# A helical minibinder against a Geoglobus DUF2240 family protein

The starting design was a 90-residue minibinder that laid its third helix along the C-terminal region of a DUF2240 family protein from Geoglobus, with its first helix alongside. Nothing here was measured in a laboratory: both the structures and the effects on binding were computed.

Target sequence: MLKPTIASAFRSKGKKKMDRKELTYTLSFDLKYFSHETSKKVVDLAEKKGLLSEEDGLLTPSFSFEDIDVPPGFKPDVNRIFRSEDVFERLLDEISLKLGKERADVIREINTRQMELGNILDGEVVAILYALENGIDVRNYIGEVEEEIFKK

Starting binder: SKKAKEELYEIARNFFNELVSVIRNFDGTEEELYEEGEKLFDEFKEELREFLESVIDDPEEVEKKFKRIIGNLYALFDARVAIDYKPRKQ

The predicted pose of the binder on its target:
């Protein structure tokens, strides 16, 4: 979970603000949660999701990090952190895993299927159809995809 | 607008709840299920078109958005039937 990860970093340093380099270093070298490169991506993701805001080169949590429950021995799971909130991205990850195919190949096949269906369907909808055609259980995604149709 | 968007979501949520209930509880053939689904879609289409016309001035944009939404929902209805409909002789 991303909130406990960010909270842990700021609490370990006793700071309310850090620049990007210091936060990355804290996650990688001090806490040893991730490699340096992965730590950079975690910081970027937290900012993209609105959990960090930047002012004058300093990053600050957008939530009350001091109140977050961080269990003893907490260690974030990289795979759970980078699970995309975008339903299309999560569908691609599930399909790629279940079929043992590269993500790029899955995208290409979904695009091909979309063209075969007349280019009138959203990518997320085609991904659902593609997954079902390949025997993948996407029951948990259909409701989210339905909601996405009305956002655009 | 934010209020318009929430109104659309409520219309859609009610439709989806009804549609899922029909699929899960249907005691008939797949053909009969699609006939029942068509009736629900016709009602939703009327509501959706009326809503889109109330918030979009350009009739061409109304039609474009209407067709995109309905086309995608038809495809997802097929998906839900594949997952949730239990044929009587299976």
């Amino acid at each position: 979970m991303l909130k406990p990860t960010i909270a842990s970093a700021f609490r370990s340093k006793g700071k309310k603000k850090m620049d990007r380099k210091e936060l990355t270093y804290t996650l990688s070298f001090d806490l040893k949660y991730f490699s340096h490169e992965t730590s950079k991506k975690v910081v970027d993701l937290a900012e993209k999701k609105g959990l960090l805001s930047e002012e004058d080169g300093l990053l600050t949590p957008s939530f009350s990090f001091e109140d977050i429950d961080v269990p003893p021995g907490f260690k974030p799971d990289v795979n759970r952190i980078f699970r995309s909130e975008d339903v299309f991205e999560r569908l691609l990850d599930e399909i790629s895993l279940k079929l043992g195919k590269e993500r790029a190949d899955v995208i290409r096949e979904i695009n091909t299927r979309q063209m075969e269906l007349g280019n009138i369907l959203d990518g997320e909808v085609v991904a659902i159809l593609y997954a079902l055609e390949n025997g993948i259980d996407v029951r948990n995604y259909i409701g989210e995809v339905e909601e996405e149709i009305f956002k655009k | 607008s934010k209020k318009a968007k929430e109104e659309l979501y409520e219309i859609a949520r009610n439709f989806f709840n009804e549609l899922v209930s029909v699929i899960r509880n249907f005691d008939g053939t797949e053909e009969e299920l699609y006939e029942e689904g068509e009736k629900l879609f016709d009602e939703f289409k009327e509501e959706l078109r009326e809503f889109l016309e109330s918030v979009i001035d350009d009739p061409e944009e109304v039609e474009k958005k209407f067709k995109r939404i309905i086309g995608n929902l038809y495809a997802l209805f097929d998906a839900r039937v594949a997952i949730d409909y239990k044929p009587r002789k299976q």

Below, residues numbered 120 or higher belong to the target, and all others to the binder. The target's Phe150 was surrounded by the binder's Leu8, Tyr9, Ala12, Phe16, Phe44, Ile69 and Leu73. Along helix 3, Lys65 hydrogen-bonded to the Lys152 backbone, Arg68 and Asn72 engaged Asp122, Leu76 lay against a largely hydrophobic patch, Arg80 paired with Glu146, and Ile83 touched Leu132 and Arg139.

## The ends of helix 3 and the outlying surface

The first variant combined K65Q and I83R in helix 3, and predicted binding was much weaker. Gln65 lost the hydrogen bond to the target's Lys152 backbone. Arg83 gave up Leu132 for Ile142 and stayed against Arg139, plausibly an awkward neighbor for another positive charge. The binder also shifted, breaking the Arg68 salt bridge to Asp122. Either substitution could have been responsible.

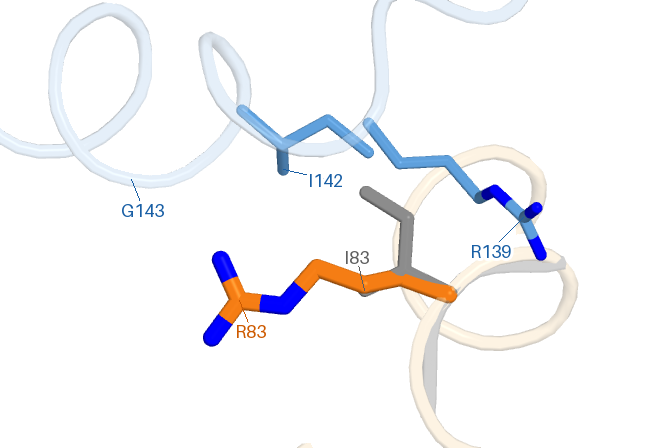
I83R near target Arg139, Ile142 and Gly143, with the old binder laid onto the new pose; the old side chain is gray, the new one orange and the target's residues blue. Each close-up shows one of several predicted models, with close polar atoms joined by dashes; the discussion ignores those that don't recur across predictions.

With E18Y in helix 1, predicted affinity rose. Neither side chain made steady contact with the target, so any effect was presumably indirect. Elsewhere, Arg13 gained contact with Phe150, Ala75 with Leu129 and Ile83 with Ile142, while Leu8 and Phe44 left Phe150 and Arg68 lost a hydrogen bond to the Ile149 backbone. This became the working design.

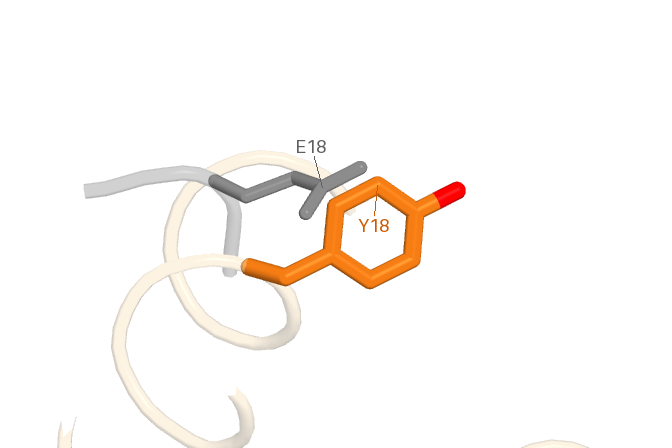
E18Y, with no target residue close enough to be drawn.

## Packing around Phe150 and along helix 3

F16M, E46V and A75G together weakened the modelled interaction. Met16 kept the contacts of Phe16 with the target's Glu146 and Phe150, and position 46 in helix 2 stayed outside the interface. Ala75 had rested on Leu121 and Leu129, which glycine only grazed, and Asp84 lost a salt bridge to Arg139. Glycine also tends to destabilize helices, making A75G a reasonable suspect, though it was not tested alone.

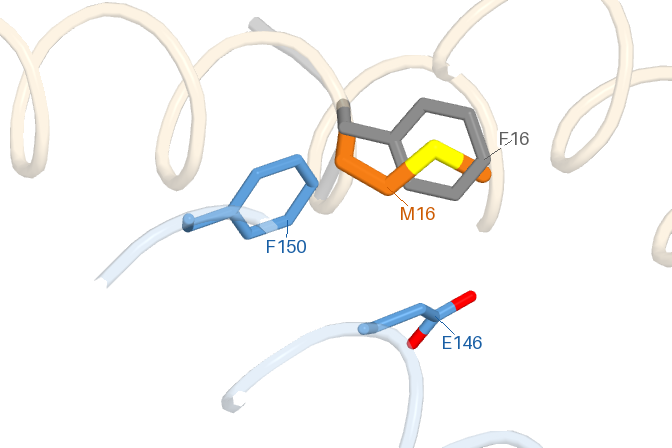
F16M beside target Glu146 and Phe150, with the old binder laid onto the new pose.

Three helix 1 substitutions, A12Q, R13Y and F16A, were predicted to impair binding severely. Ala12 had sat at the edge of Phe150, Arg13 had touched that ring and paired with Glu147, and Phe16 had covered Glu146 and Phe150. No reliable pose emerged for the variant. Losing a large ring and a positive charge while possibly crowding position 12 could account for that.

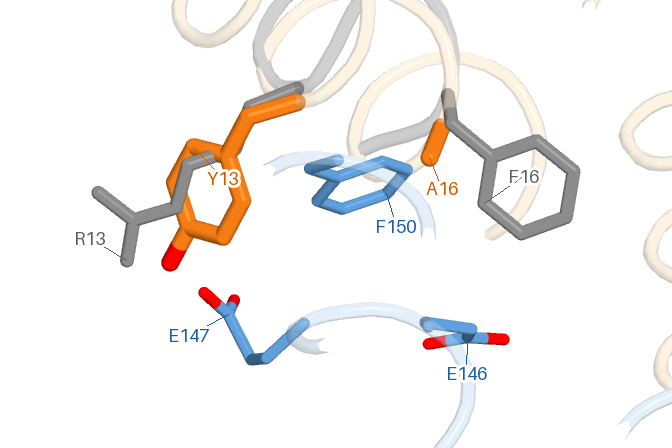
F16A and R13Y near target Glu146, Glu147 and Phe150, with the variant laid onto the earlier design's pose.

Next came A79V with I83H in helix 3, and predicted affinity fell. Val79 reached the target's Ile128 and Ile142, which alanine had only brushed. However, His83 lost the contact with Val138 and the backbone hydrogen bond to Arg139 that Ile83 had made. Ala75 also came off Leu121 and Leu129, and Leu76 off Val125, suggesting that the helix sat less snugly overall.

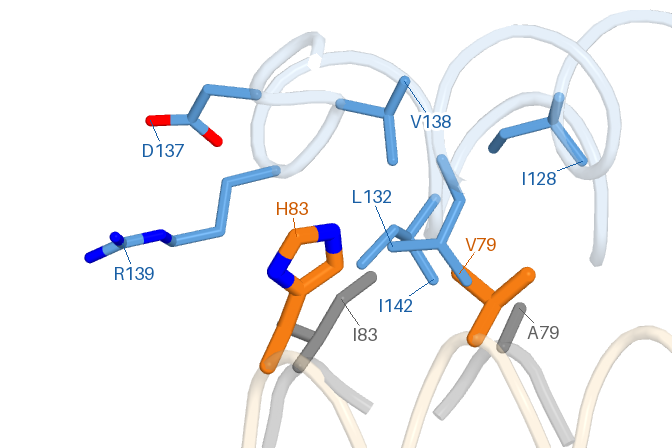
I83H and A79V among target Ile128, Leu132, Val138, Arg139 and Ile142.

R13Q in helix 1 plus A82L in helix 3 was predicted to diminish binding. Leu82 made fuller contact with the target's Leu132 than alanine had. Neutral Gln13 still touched Phe150 but lost the salt bridge to Glu147, and the Tyr9 hydrogen bond to that glutamate also disappeared. The added packing may not have covered those polar losses.

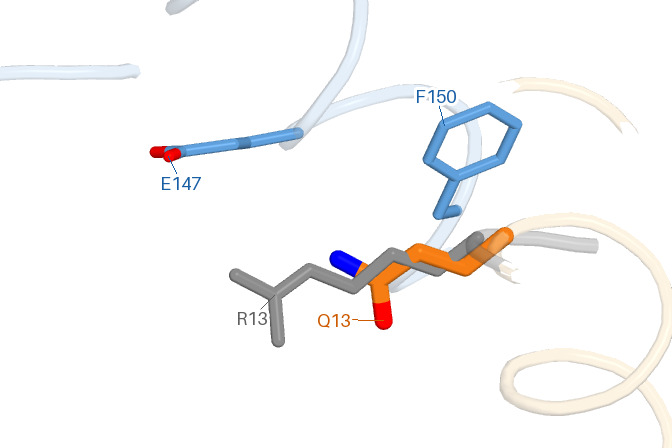
R13Q beside target Glu147 and Phe150.

A12K alone made the modelled interaction far weaker. The helix 1 alanine had only just reached Phe150, and with lysine the binder could not be placed with any certainty. A long, charged side chain may have lacked room in these surroundings.

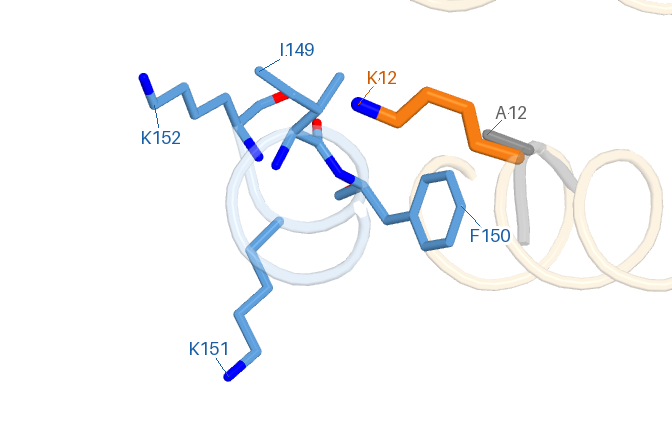
A12K near target Ile149, Phe150, Lys151 and Lys152, with the variant laid onto the earlier design's pose.

When F16I, L76F and I83E were combined, predicted affinity dropped sharply. All three replaced hydrophobic contacts: Phe16 with Glu146 and Phe150, Leu76 with Val125, Glu146 and Ile149, and Ile83 with Val138, Arg139 and Ile142. Without a trustworthy pose, I could not separate the effects of reshaping the first two and charging the third.

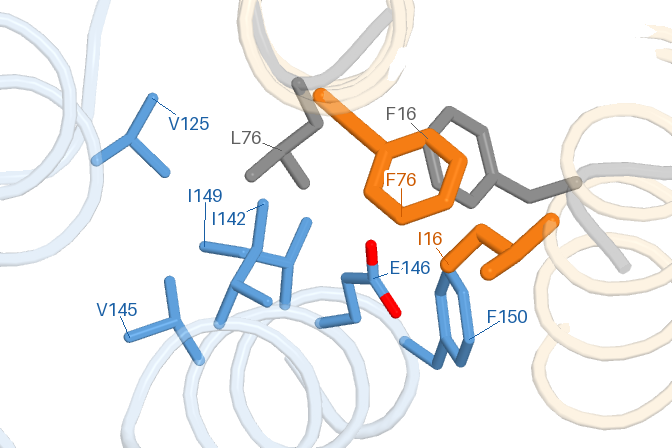
L76F and F16I near target Val125, Glu146, Ile149 and Phe150, with the variant laid onto the earlier design's pose.

## Peripheral charges and the target's C-terminus

E50K in helix 2 and K86E in helix 3 were together predicted to improve binding. Neither position touched the target steadily before or after, and the only contact change was the loss of the Asp84 salt bridge to Arg139. The contacts did not explain the result. Both substitutions joined E18Y in the working design.

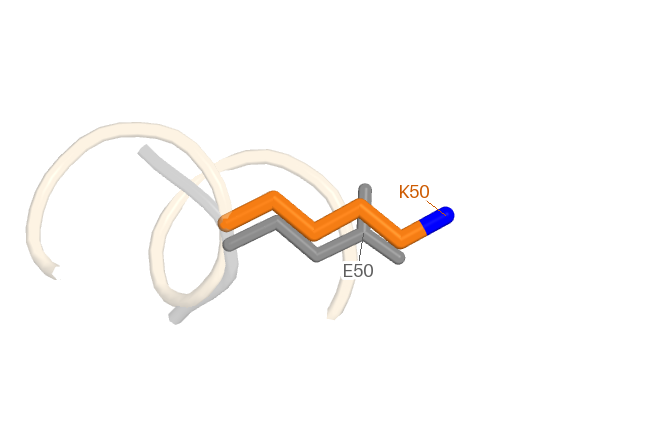
E50K, with no target residue close enough to be drawn.

On this background, A12K gave much weaker predicted binding. Replacing the small side chain at the rim of Phe150 again left no dependable pose, so the two charge swaps had not helped accommodate lysine.

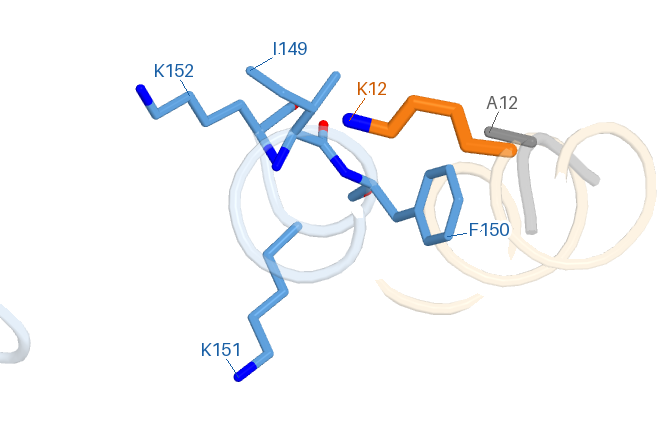
A12K near target Ile149, Phe150, Lys151 and Lys152, with the variant laid onto the earlier design's pose.

Pairing A12K with N17D, also in helix 1, lowered predicted affinity steeply. Asn17 had made no lasting target contact, and the variant's placement was too uncertain to assign new ones. A nearby negative charge apparently did not offset the lysine.

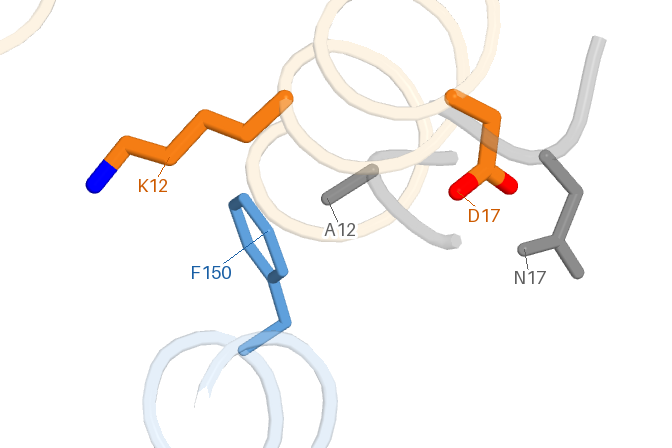
A12K and N17D, shown with target Phe150.

With K65D and I83L in helix 3, the modelled interaction got weaker. Leu83 kept the isoleucine's contacts and added Leu132. Asp65 lost the hydrogen bond to the Lys152 backbone, while Arg68 lost its salt bridge and Asn72 a hydrogen bond, both to Asp122. Tyr9 traded its bond to Glu147 for bonds to the Lys151 and Lys152 backbone. The losses resembled those with K65Q, pointing toward position 65, although both variants also changed position 83.

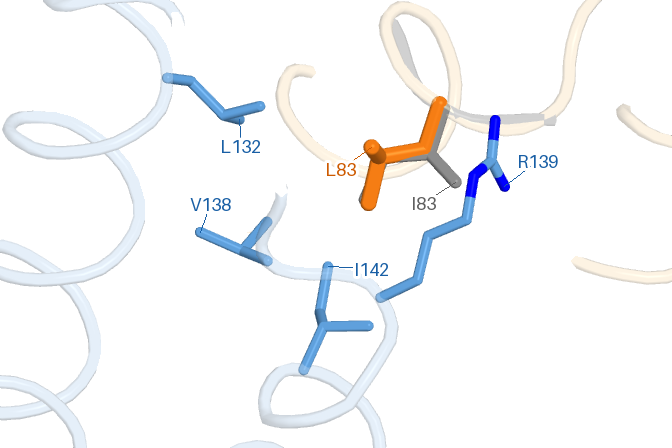
I83L among target Leu132, Val138, Arg139 and Ile142.

A12K with S21F in helix 1 and I69V in helix 3 was predicted to boost binding. Where alanine had skimmed Phe150, Lys12 lay against it and hydrogen-bonded to the backbone of Ile149, Phe150 and Lys152. Lysine's ammonium group is well suited to the exposed carbonyls at the end of a helix.

Neither position 21 nor 69 held a steady target contact just before or after this change. Since A12K alone had fared badly on the same background, one or both partners evidently mattered. Ile69 had bordered Ile149 and Phe150 in the starting design, so the smaller valine may have made room, but no variant isolated it. All three were carried into the working design.

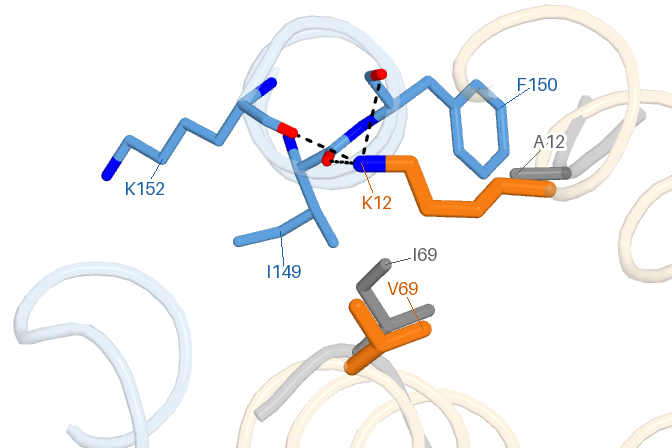
A12K and I69V near target Ile149, Phe150 and Lys152.

## The charged rim and the middle of helix 3

R13K in helix 1 left predicted binding about the same. Arg13 was by then touching only Phe150, and lysine did likewise, offering a similar aliphatic stem and the same charge. The working design kept arginine.

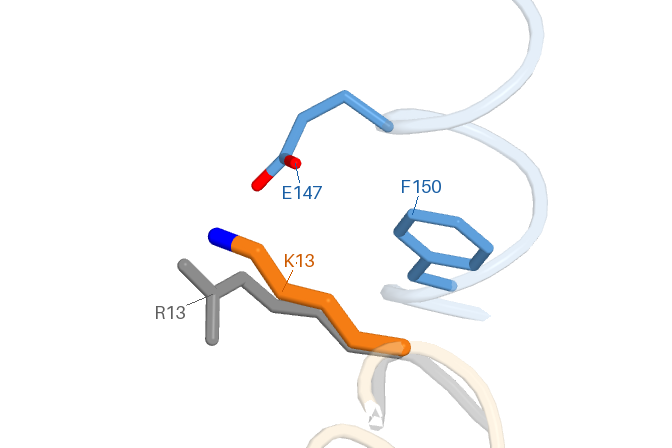
R13K beside target Glu147 and Phe150.

R68D in helix 3 made little difference to predicted affinity. Arg68 had paired with the target's Asp122 but also sat near the positive Lys152, whereas Asp68 merely grazed Ile120. Leu73 gained contact with Phe150. Losing an attraction and a repulsion together may have balanced out, and the substitution was not kept.

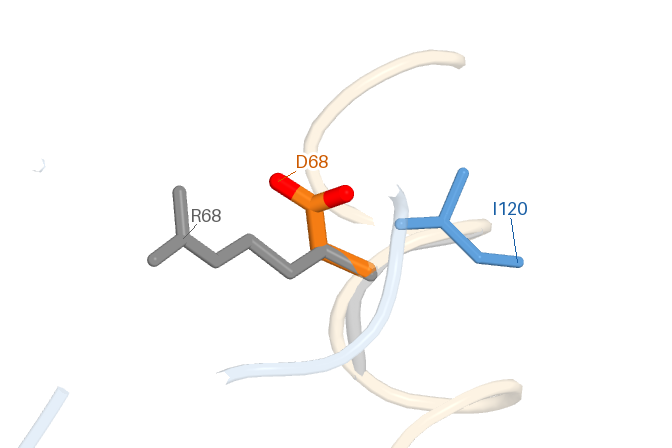
R68D near target Ile120, with the old binder laid onto the new pose.

L76W and A79W, in the middle of helix 3, greatly weakened the modelled interaction. Leu76 had fitted against Val125, Glu146 and Ile149, and Ala79 had lightly touched Ile128, Leu132 and Ile142. No credible pose was found, probably because two tryptophans a turn apart overfilled this surface.

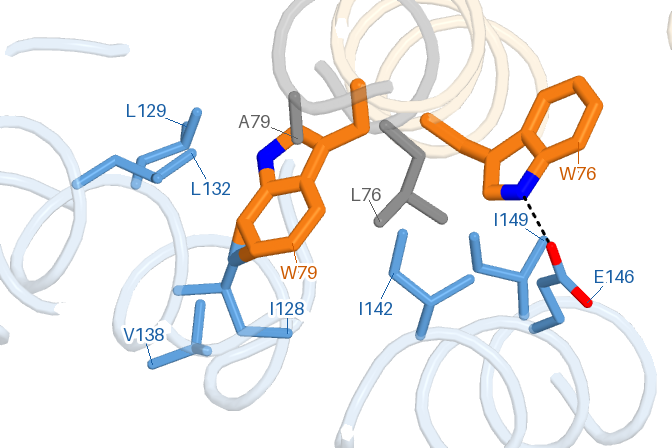
L76W and A79W near target Ile128, Leu129, Leu132, Ile142, Glu146 and Ile149, with the variant laid onto the earlier design's pose.

## The whole interface

The best design carried A12K, E18Y, S21F, E50K, I69V and K86E. Its predicted binding was far stronger than the starting design's, and its interface was modelled with confidence.

Final binder: SKKAKEELYEIKRNFFNYLVFVIRNFDGTEEELYEEGEKLFDEFKEELRKFLESVIDDPEEVEKKFKRVIGNLYALFDARVAIDYEPRKQ

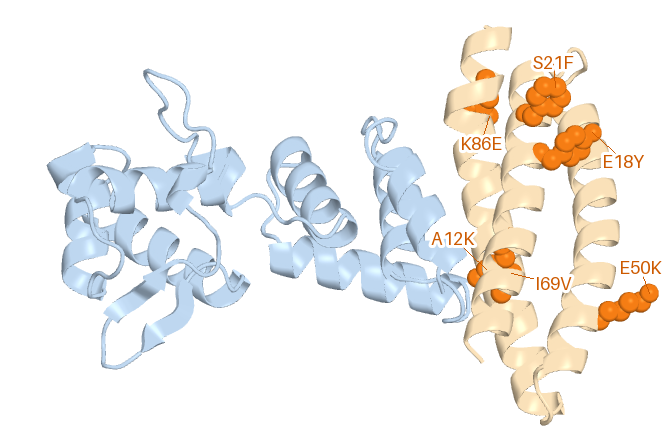
The final complex, with the target pale blue, the binder pale orange and side chains that differ from the start shown as orange spheres.

The predictions favored surrounding the target's Phe150 with aromatic rings and long aliphatic stems from Tyr9, Lys12, Arg13 and Phe16. Lys12 also bonded to the target's C-terminal backbone, but was favored only alongside Phe21 and Val69. Position 13 accepted either arginine or lysine.

Along helix 3, they favored modest hydrophobic side chains: alanine at 75 and 79, leucine at 76 and isoleucine at 83. The best design also retained polar links from Lys65 to the Lys152 backbone, Asn72 to Asp122 and Arg80 to Glu146, though the last two were never substituted. The Arg68 salt bridge appeared dispensable.

The predictions argued against large rings at 76 and 79, glycine at 75, charge at 83, and replacing Phe16 or Lys65, although all of that evidence came from combined substitutions. They also favored some changes that never touched the target, so contacts alone were an incomplete guide.